The target is the HTH-type transcriptional regulator MgrA from Flavobacteriales.

Target sequence: MNNLTNEKVESIDLILKQTWLAVSKMYSEIAQAYDSTTVQALTLLKIDPKHGTRSTDLGPKMAIEPTSLTRIIKLLEDGEYIYKDKGSDDKREVFIKLTEKGVNARNISKEMVLSFNKMIVDKIDAEKLEVFKEVMDTILSLALDAIAKNKK

Starting minibinder sequence: SGELAKRADETLAEVEELDDEKFALLMANDDEGANEVADKILAKLEEAVGLAKSKKGKNKVLNMGMFIEHHYGSSMSPEQQARLDAVMRAMM

Structure prediction before any mutation:
Amino acid sequence: MNNLTNEKVESIDLILKQTWLAVSKMYSEIAQAYDSTTVQALTLLKIDPKHGTRSTDLGPKMAIEPTSLTRIIKLLEDGEYIYKDKGSDDKREVFIKLTEKGVNARNISKEMVLSFNKMIVDKIDAEKLEVFKEVMDTILSLALDAIAKNKK
Amino acid sequence: SGELAKRADETLAEVEELDDEKFALLMANDDEGANEVADKILAKLEEAVGLAKSKKGKNKVLNMGMFIEHHYGSSMSPEQQARLDAVMRAMM
Repeated sequence: MNNLTNEKVESIDLILKQTWLAVSKMYSEIAQAYDSTTVQALTLLKIDPKHGTRSTDLGPKMAIEPTSLTRIIKLLEDGEYIYKDKGSDDKREVFIKLTEKGVNARNISKEMVLSFNKMIVDKIDAEKLEVFKEVMDTILSLALDAIAKNKK
Repeated sequence: SGELAKRADETLAEVEELDDEKFALLMANDDEGANEVADKILAKLEEAVGLAKSKKGKNKVLNMGMFIEHHYGSSMSPEQQARLDAVMRAMM
């Protein structure tokens, strides 16, 4: 029996933090079976499995800094999940392509994300999820607006 | 090299234990305790930097650093963030 001697007021940001930490840890424990992280697994999902993806397109798709993407690419390349290929028409273009090992890992990652999201959809009414998405969009907008105002 | 690699692996295993402790503290809304564990994690990662000599060993440390950054980077102080970045940069 958990007994809280000092009850804190549940804030919206605390709920978001704990929910994301739990989901992220769940995915990371699955990803560790491939000697990788959630971010590395999500990167594989952003790579076109048939044609590859331009390296300059991956950063924006993942909303991460160039240095973090460079580190992820190193780990995936060293793990033999990806390889780099130059564009046939434009030497400046570098495509990130999946190896056979990378395709397999991507498929496992995809199944895990889809499986968990199916559990959510199966347990929660569609009307509640729709309202939840609207609420989340509003909270995100409030946060982004505040960030933009502080930069002024 | 084999002895250093073994010690690096043991150090990273300690980081995993500290990560579990930090996670439990965060789920209990104990931010102060979680922050103290974050300092211990950083100290162990810094120790592992000195032990990791092979490409495989360095990639293990880099992978752990990326994991810590992904899960906790937003809650770290600028000083803690800089220490973590230095660990990952050293392993590149």

Every structure and binding outcome here is computed rather than measured.

## Design 1: N29H

The binder carrying N29H is predicted to bind about as well as the starting design, which remains the incumbent. In a binder loop, N29 rests against the target's L14. Histidine instead hydrogen-bonds to the target's E10 and Q18, with a backbone hydrogen bond to K8. Meanwhile, binder M27 loses its backbone bond to target Q18, and binder D31 its salt bridge to target K17, so gains and losses may cancel.

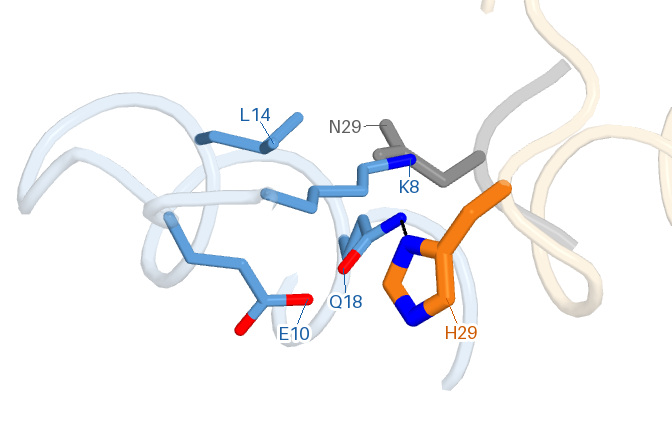
N29H, with the old side chain in gray, the new one in orange, and target residues K8, E10, L14 and Q18 in blue. Only one of the repeated predictions is pictured each time, with dashes for its possible hydrogen bonds; the description keeps to bonds found in a majority of the models.

## Design 2: K55Y

K55Y is expected to impair binding and is dropped. On binder helix 3, K55 lies against the target's D78 and forms a salt bridge with it. Tyrosine has no positive charge to offer, a likely reason for the decline, though the variant's own contacts cannot be reliably modelled.

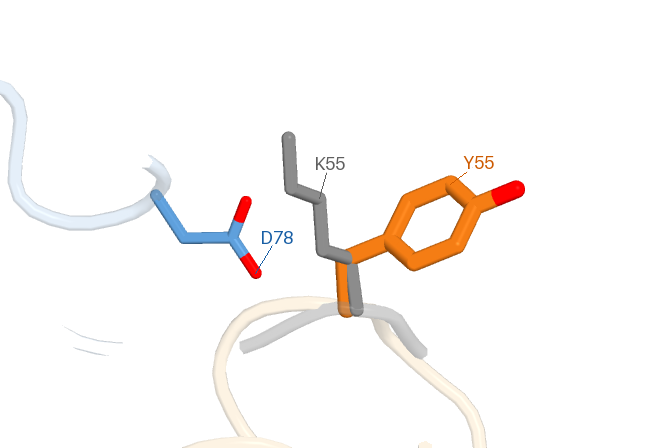
K55Y beside the target's D78.

## Design 3: N29K

The modelled interaction is essentially unaffected by N29K, so the incumbent stays. The loop trades its contact with target L14 for a salt bridge to target E10, and the same bonds from binder M27 and D31 disappear as with histidine. Both replacements seem to rearrange this patch for no net gain.

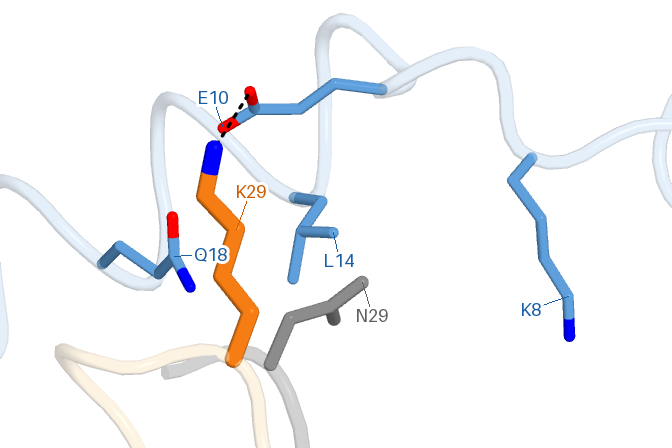
N29K with target residues K8, E10, L14 and Q18.

## Design 4: N59R

N59R makes the binder less sticky toward the target in the prediction and is left behind. From helix 3, N59 hydrogen-bonds to the target's K74 and D78 and sits against L75 and D78. The variant's placement is uncertain, but a long, positive arginine may fit poorly so close to the target's K74.

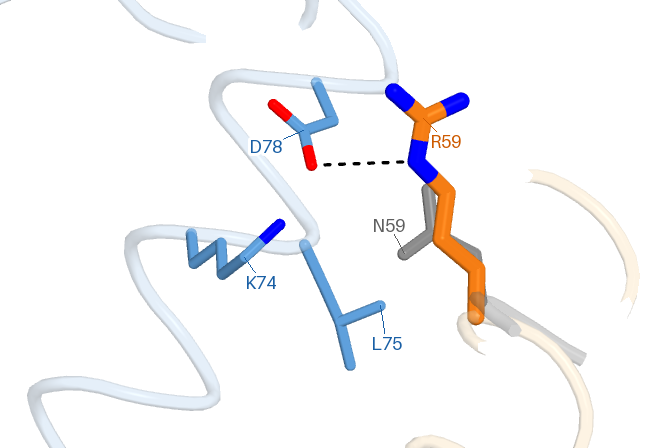
N59R with target residues K74, L75 and D78.

## Design 5: H71L

The thing to know about H71L is that it greatly strengthens the predicted interaction, making this design the incumbent. On helix 3, H71 hydrogen-bonds to the target's S24 and S28. Leucine gives up those bonds and nestles against the target's L21, S24 and K25. Binder F67 and H70 also pick up contacts with target Q32 and T38, respectively, although binder D19 ends up near the like-charged target E29.

The target's L21 and the carbon stem of its K25 offer a greasy surface. Covering it is probably worth more than hydrogen bonds that water could also supply.

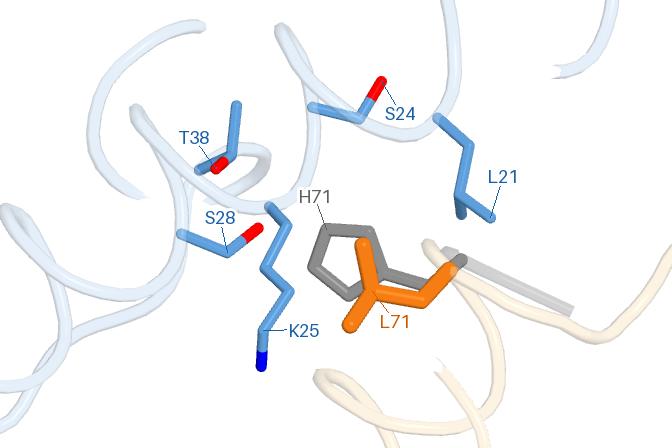
H71L among target residues L21, S24, K25, S28 and T38.

## Design 6: N63K

With N63K added, the binder outperforms the incumbent in predicted binding and takes its place. N63, on helix 3, hydrogen-bonds to the target's Q40. Lysine reaches the target's D35 instead, making a salt bridge and a hydrogen bond to its backbone, while lying along T37 and L75. Its length and charge both appear useful: the stem packs and the tip finds an acidic partner.

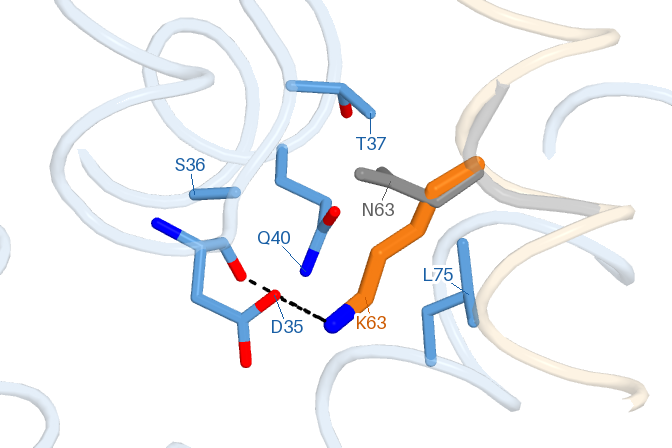
N63K with target residues D35, S36, T37, Q40 and L75.

## Design 7: E69D

E69D is predicted to impair binding severely and is not kept. Either acid at this helix 3 position only grazes the target's S68. Elsewhere some packing is gained, while binder N29 loses target L14 and binder D31 loses target K17. These shifts do not clearly explain so large a drop. Aspartate's weaker tendency to form helices may contribute.

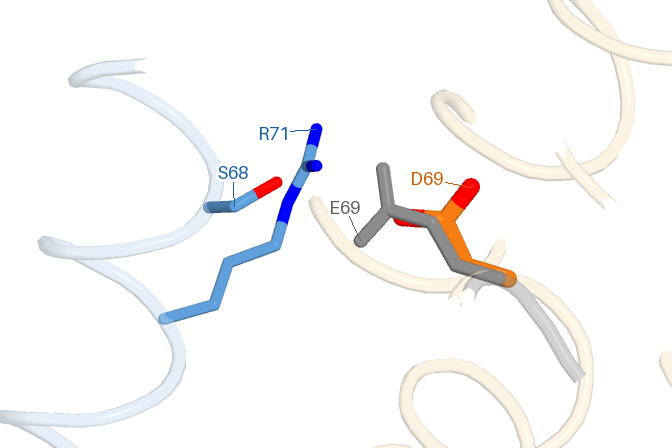
E69D with target residues S68 and R71.

## Design 8: F67T

The computed interaction benefits from F67T, which joins the incumbent. On helix 3, F67 leans on the target's S28, whereas threonine only brushes S28, Q32 and T37. Binder M66 gains contact with target V39, and binder D19 is no longer close to target E29. The benefit may be indirect, with a small polar residue letting its neighbours settle better.

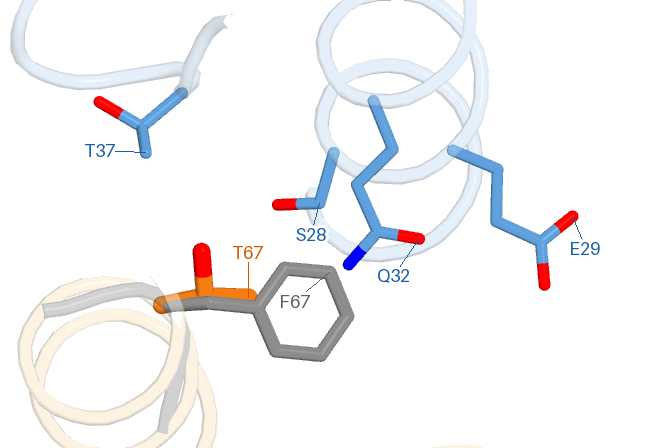
F67T with target residues S28, E29, Q32 and T37.

## Design 9: D85Q

D85Q renders the modelled binder far less sticky toward the target, so the incumbent stands. On helix 4, D85 forms a salt bridge with the target's R71. Glutamine can hydrogen-bond but is neutral, and no dependable bound arrangement emerges for it. The lost charge pairing is the likely cause.

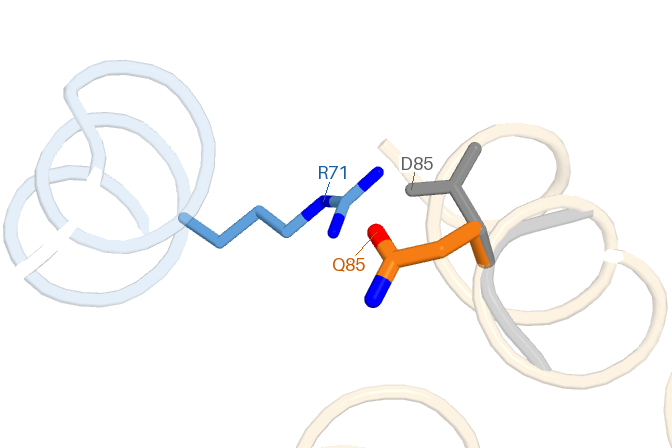
D85Q laid onto the incumbent's pose, beside target R71.

## Design 10: D85S

D85S sharply weakens the predicted interaction and is also dropped. Serine cannot form the salt bridge to target R71 either, and the binder's position is again uncertain. A longer and a shorter neutral residue both fare badly, which suggests that the negative charge is what matters.

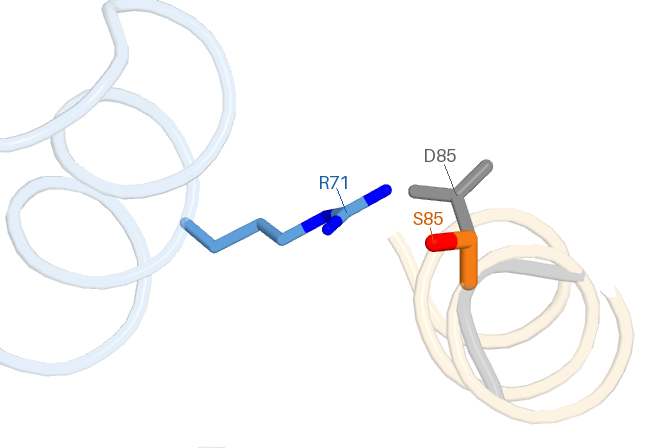
D85S laid onto the incumbent's pose, beside target R71.

## Design 11: T67L

The binder carrying T67L falls far short of the incumbent in predicted binding, so threonine stays. T67 only skims the target's S28, Q32 and T37, and the leucine variant yields no trustworthy contacts to compare. Leucine's greasy, forked shape may suit this polar patch poorly. Size alone is an unlikely explanation, since earlier designs accommodate the larger phenylalanine.

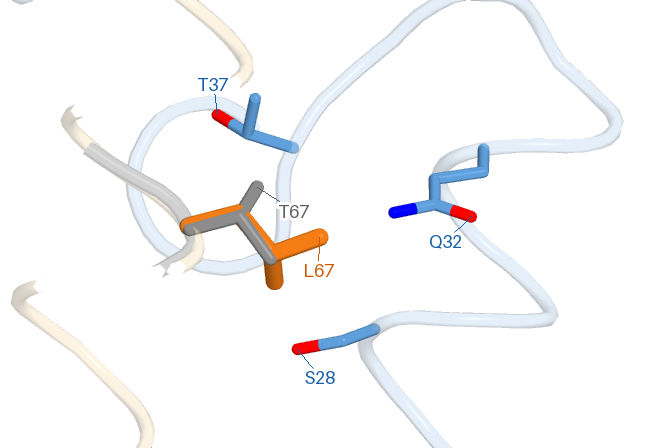
T67L laid onto the incumbent's pose, with target residues S28, Q32 and T37.

## Design 12: L71M

L71M is expected to make little difference to binding, and leucine is retained. Methionine keeps the packing against the target's S24 and K25 but loses L21. The tie supports the idea that this site favors a nonpolar side chain, with some freedom in shape.

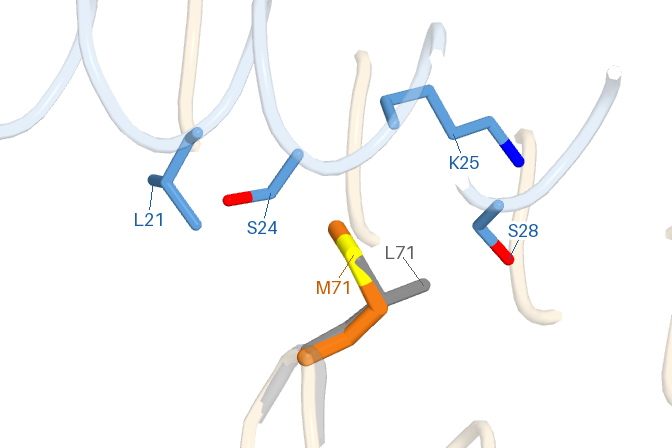
L71M with target residues L21, S24, K25 and S28.

## Design 13: M92Q

The predicted interaction suffers badly with M92Q, leaving the incumbent unchanged. M92, the binder's last residue, lies across the target's T70, R71 and K74, while glutamine keeps only R71. The two are similar in length, but a polar amide is probably a poor cover for the carbon-rich parts of those target side chains.

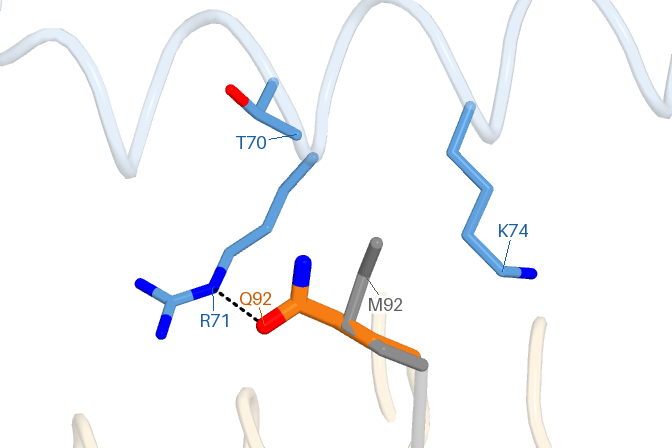
M92Q with target residues T70, R71 and K74.

## Design 14: G2A

G2A leaves the modelled binder about as sticky as before and is not carried forward. At the start of helix 1, neither glycine nor alanine makes lasting contact with the target, so a neutral result is unsurprising.

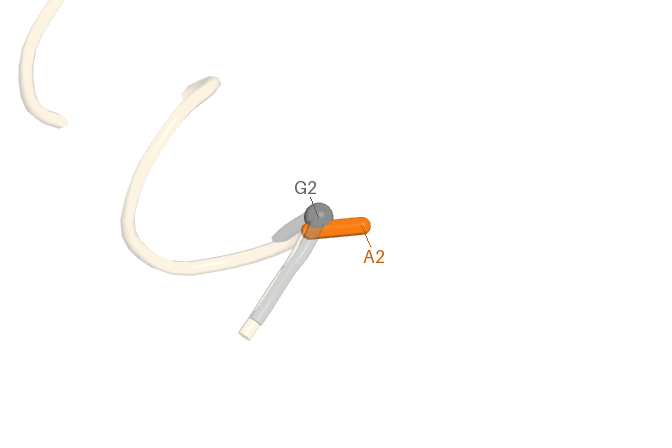
G2A, with no target residue near enough to draw.

## Design 15: R89D

The thing to know about R89D is that it strengthens the predicted interaction, and this design becomes the incumbent. On helix 4, R89 hardly meets the target's R71, which shares its positive charge. Aspartate forms a salt bridge with that arginine. Together with binder D85, one helical turn away, it presumably gives target R71 a more complementary surface.

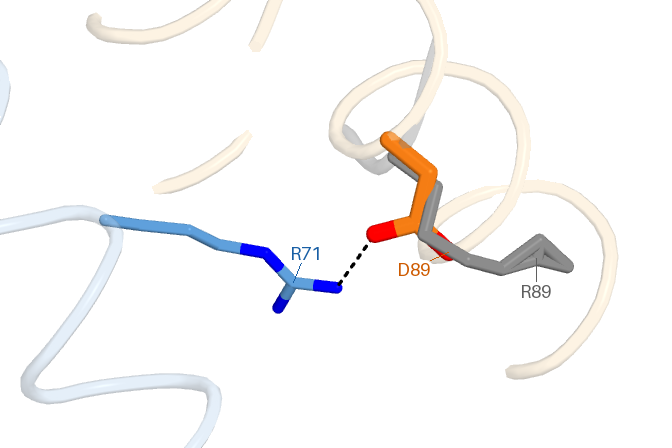
R89D beside the target's R71.

## Design 16: N59D

The binder carrying N59D roughly matches the incumbent in computed binding, so asparagine stays. Hydrogen bonds to the target's K74 and D78 give way to a salt bridge with K74, while contact with L75 persists. The new negative charge also sits close to target D78, so repulsion may offset the attraction.

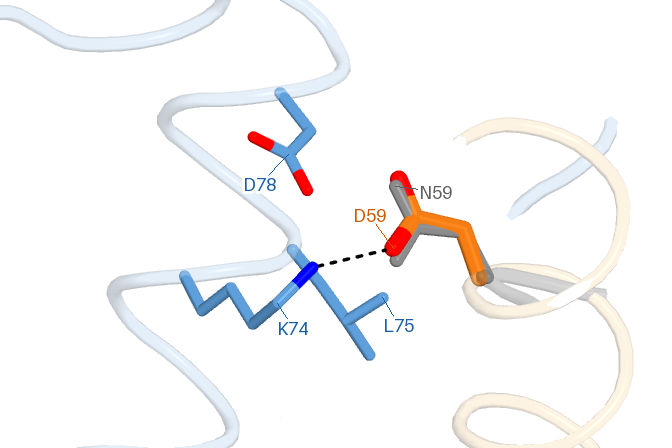
N59D with target residues K74, L75 and D78.

## Design 17: M27Q

M27Q makes no appreciable difference to predicted binding and is not adopted. At this helix 1 position, both residues rest against the target's Q18 and hydrogen-bond to it through their own backbone. Glutamine adds a bond to the backbone of Q18, which may only repay the cost of shedding water.

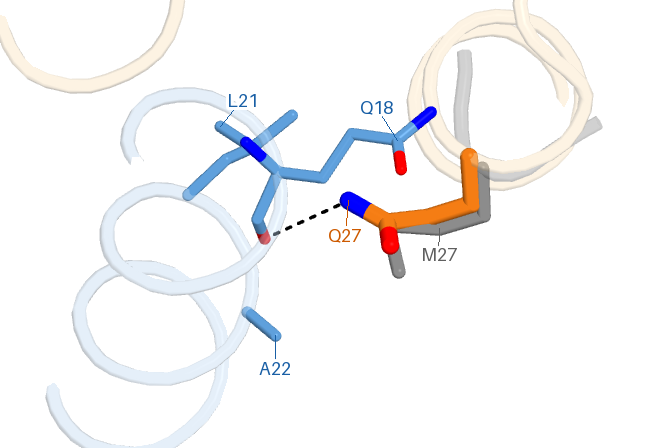
M27Q with target residues Q18, L21 and A22.

## The best design

Design 15 is the final incumbent. It carries H71L, N63K, F67T and R89D, has a confidently modelled interface, and is predicted to bind far better than the start.

Final sequence: SGELAKRADETLAEVEELDDEKFALLMANDDEGANEVADKILAKLEEAVGLAKSKKGKNKVLKMGMTIEHLYGSSMSPEQQARLDAVMDAMM

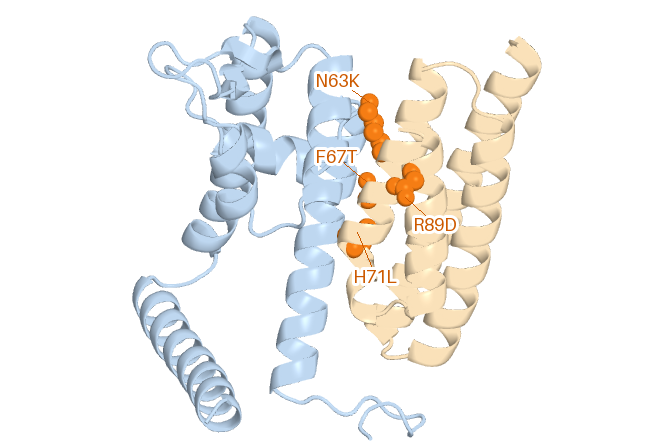
The final complex, with the target in pale blue, the binder in pale orange, and side chains that differ from the start as orange spheres.

## What MgrA wants from a binder

The predictions favor nonpolar packing bordered by well-matched charges. Binder position 71 does well with leucine or methionine against the target helix bearing L21, S24 and K25. Binder F23, L26 and Y72 also cover target L21, while binder L62 and M66 pack around the target's R71, I72 and L75, though none of these is varied here. At binder position 92, methionine is strongly preferred to glutamine.

For charge, the predictions favor aspartates at binder positions 85 and 89 facing target R71, and lysines at 63 and 55 facing target D35 and D78, respectively. Binder position 59, between opposite target charges, suits a compact asparagine or aspartate, and threonine is the best residue tried at 67.

The edits tried at binder positions 2, 27 and 29 matter little. What the predictions disfavor in the binder is a neutral residue at 85, tyrosine at 55, arginine at 59, leucine at 67, histidine at 71, and shortening E69 to aspartate, however little that residue seems to touch the target.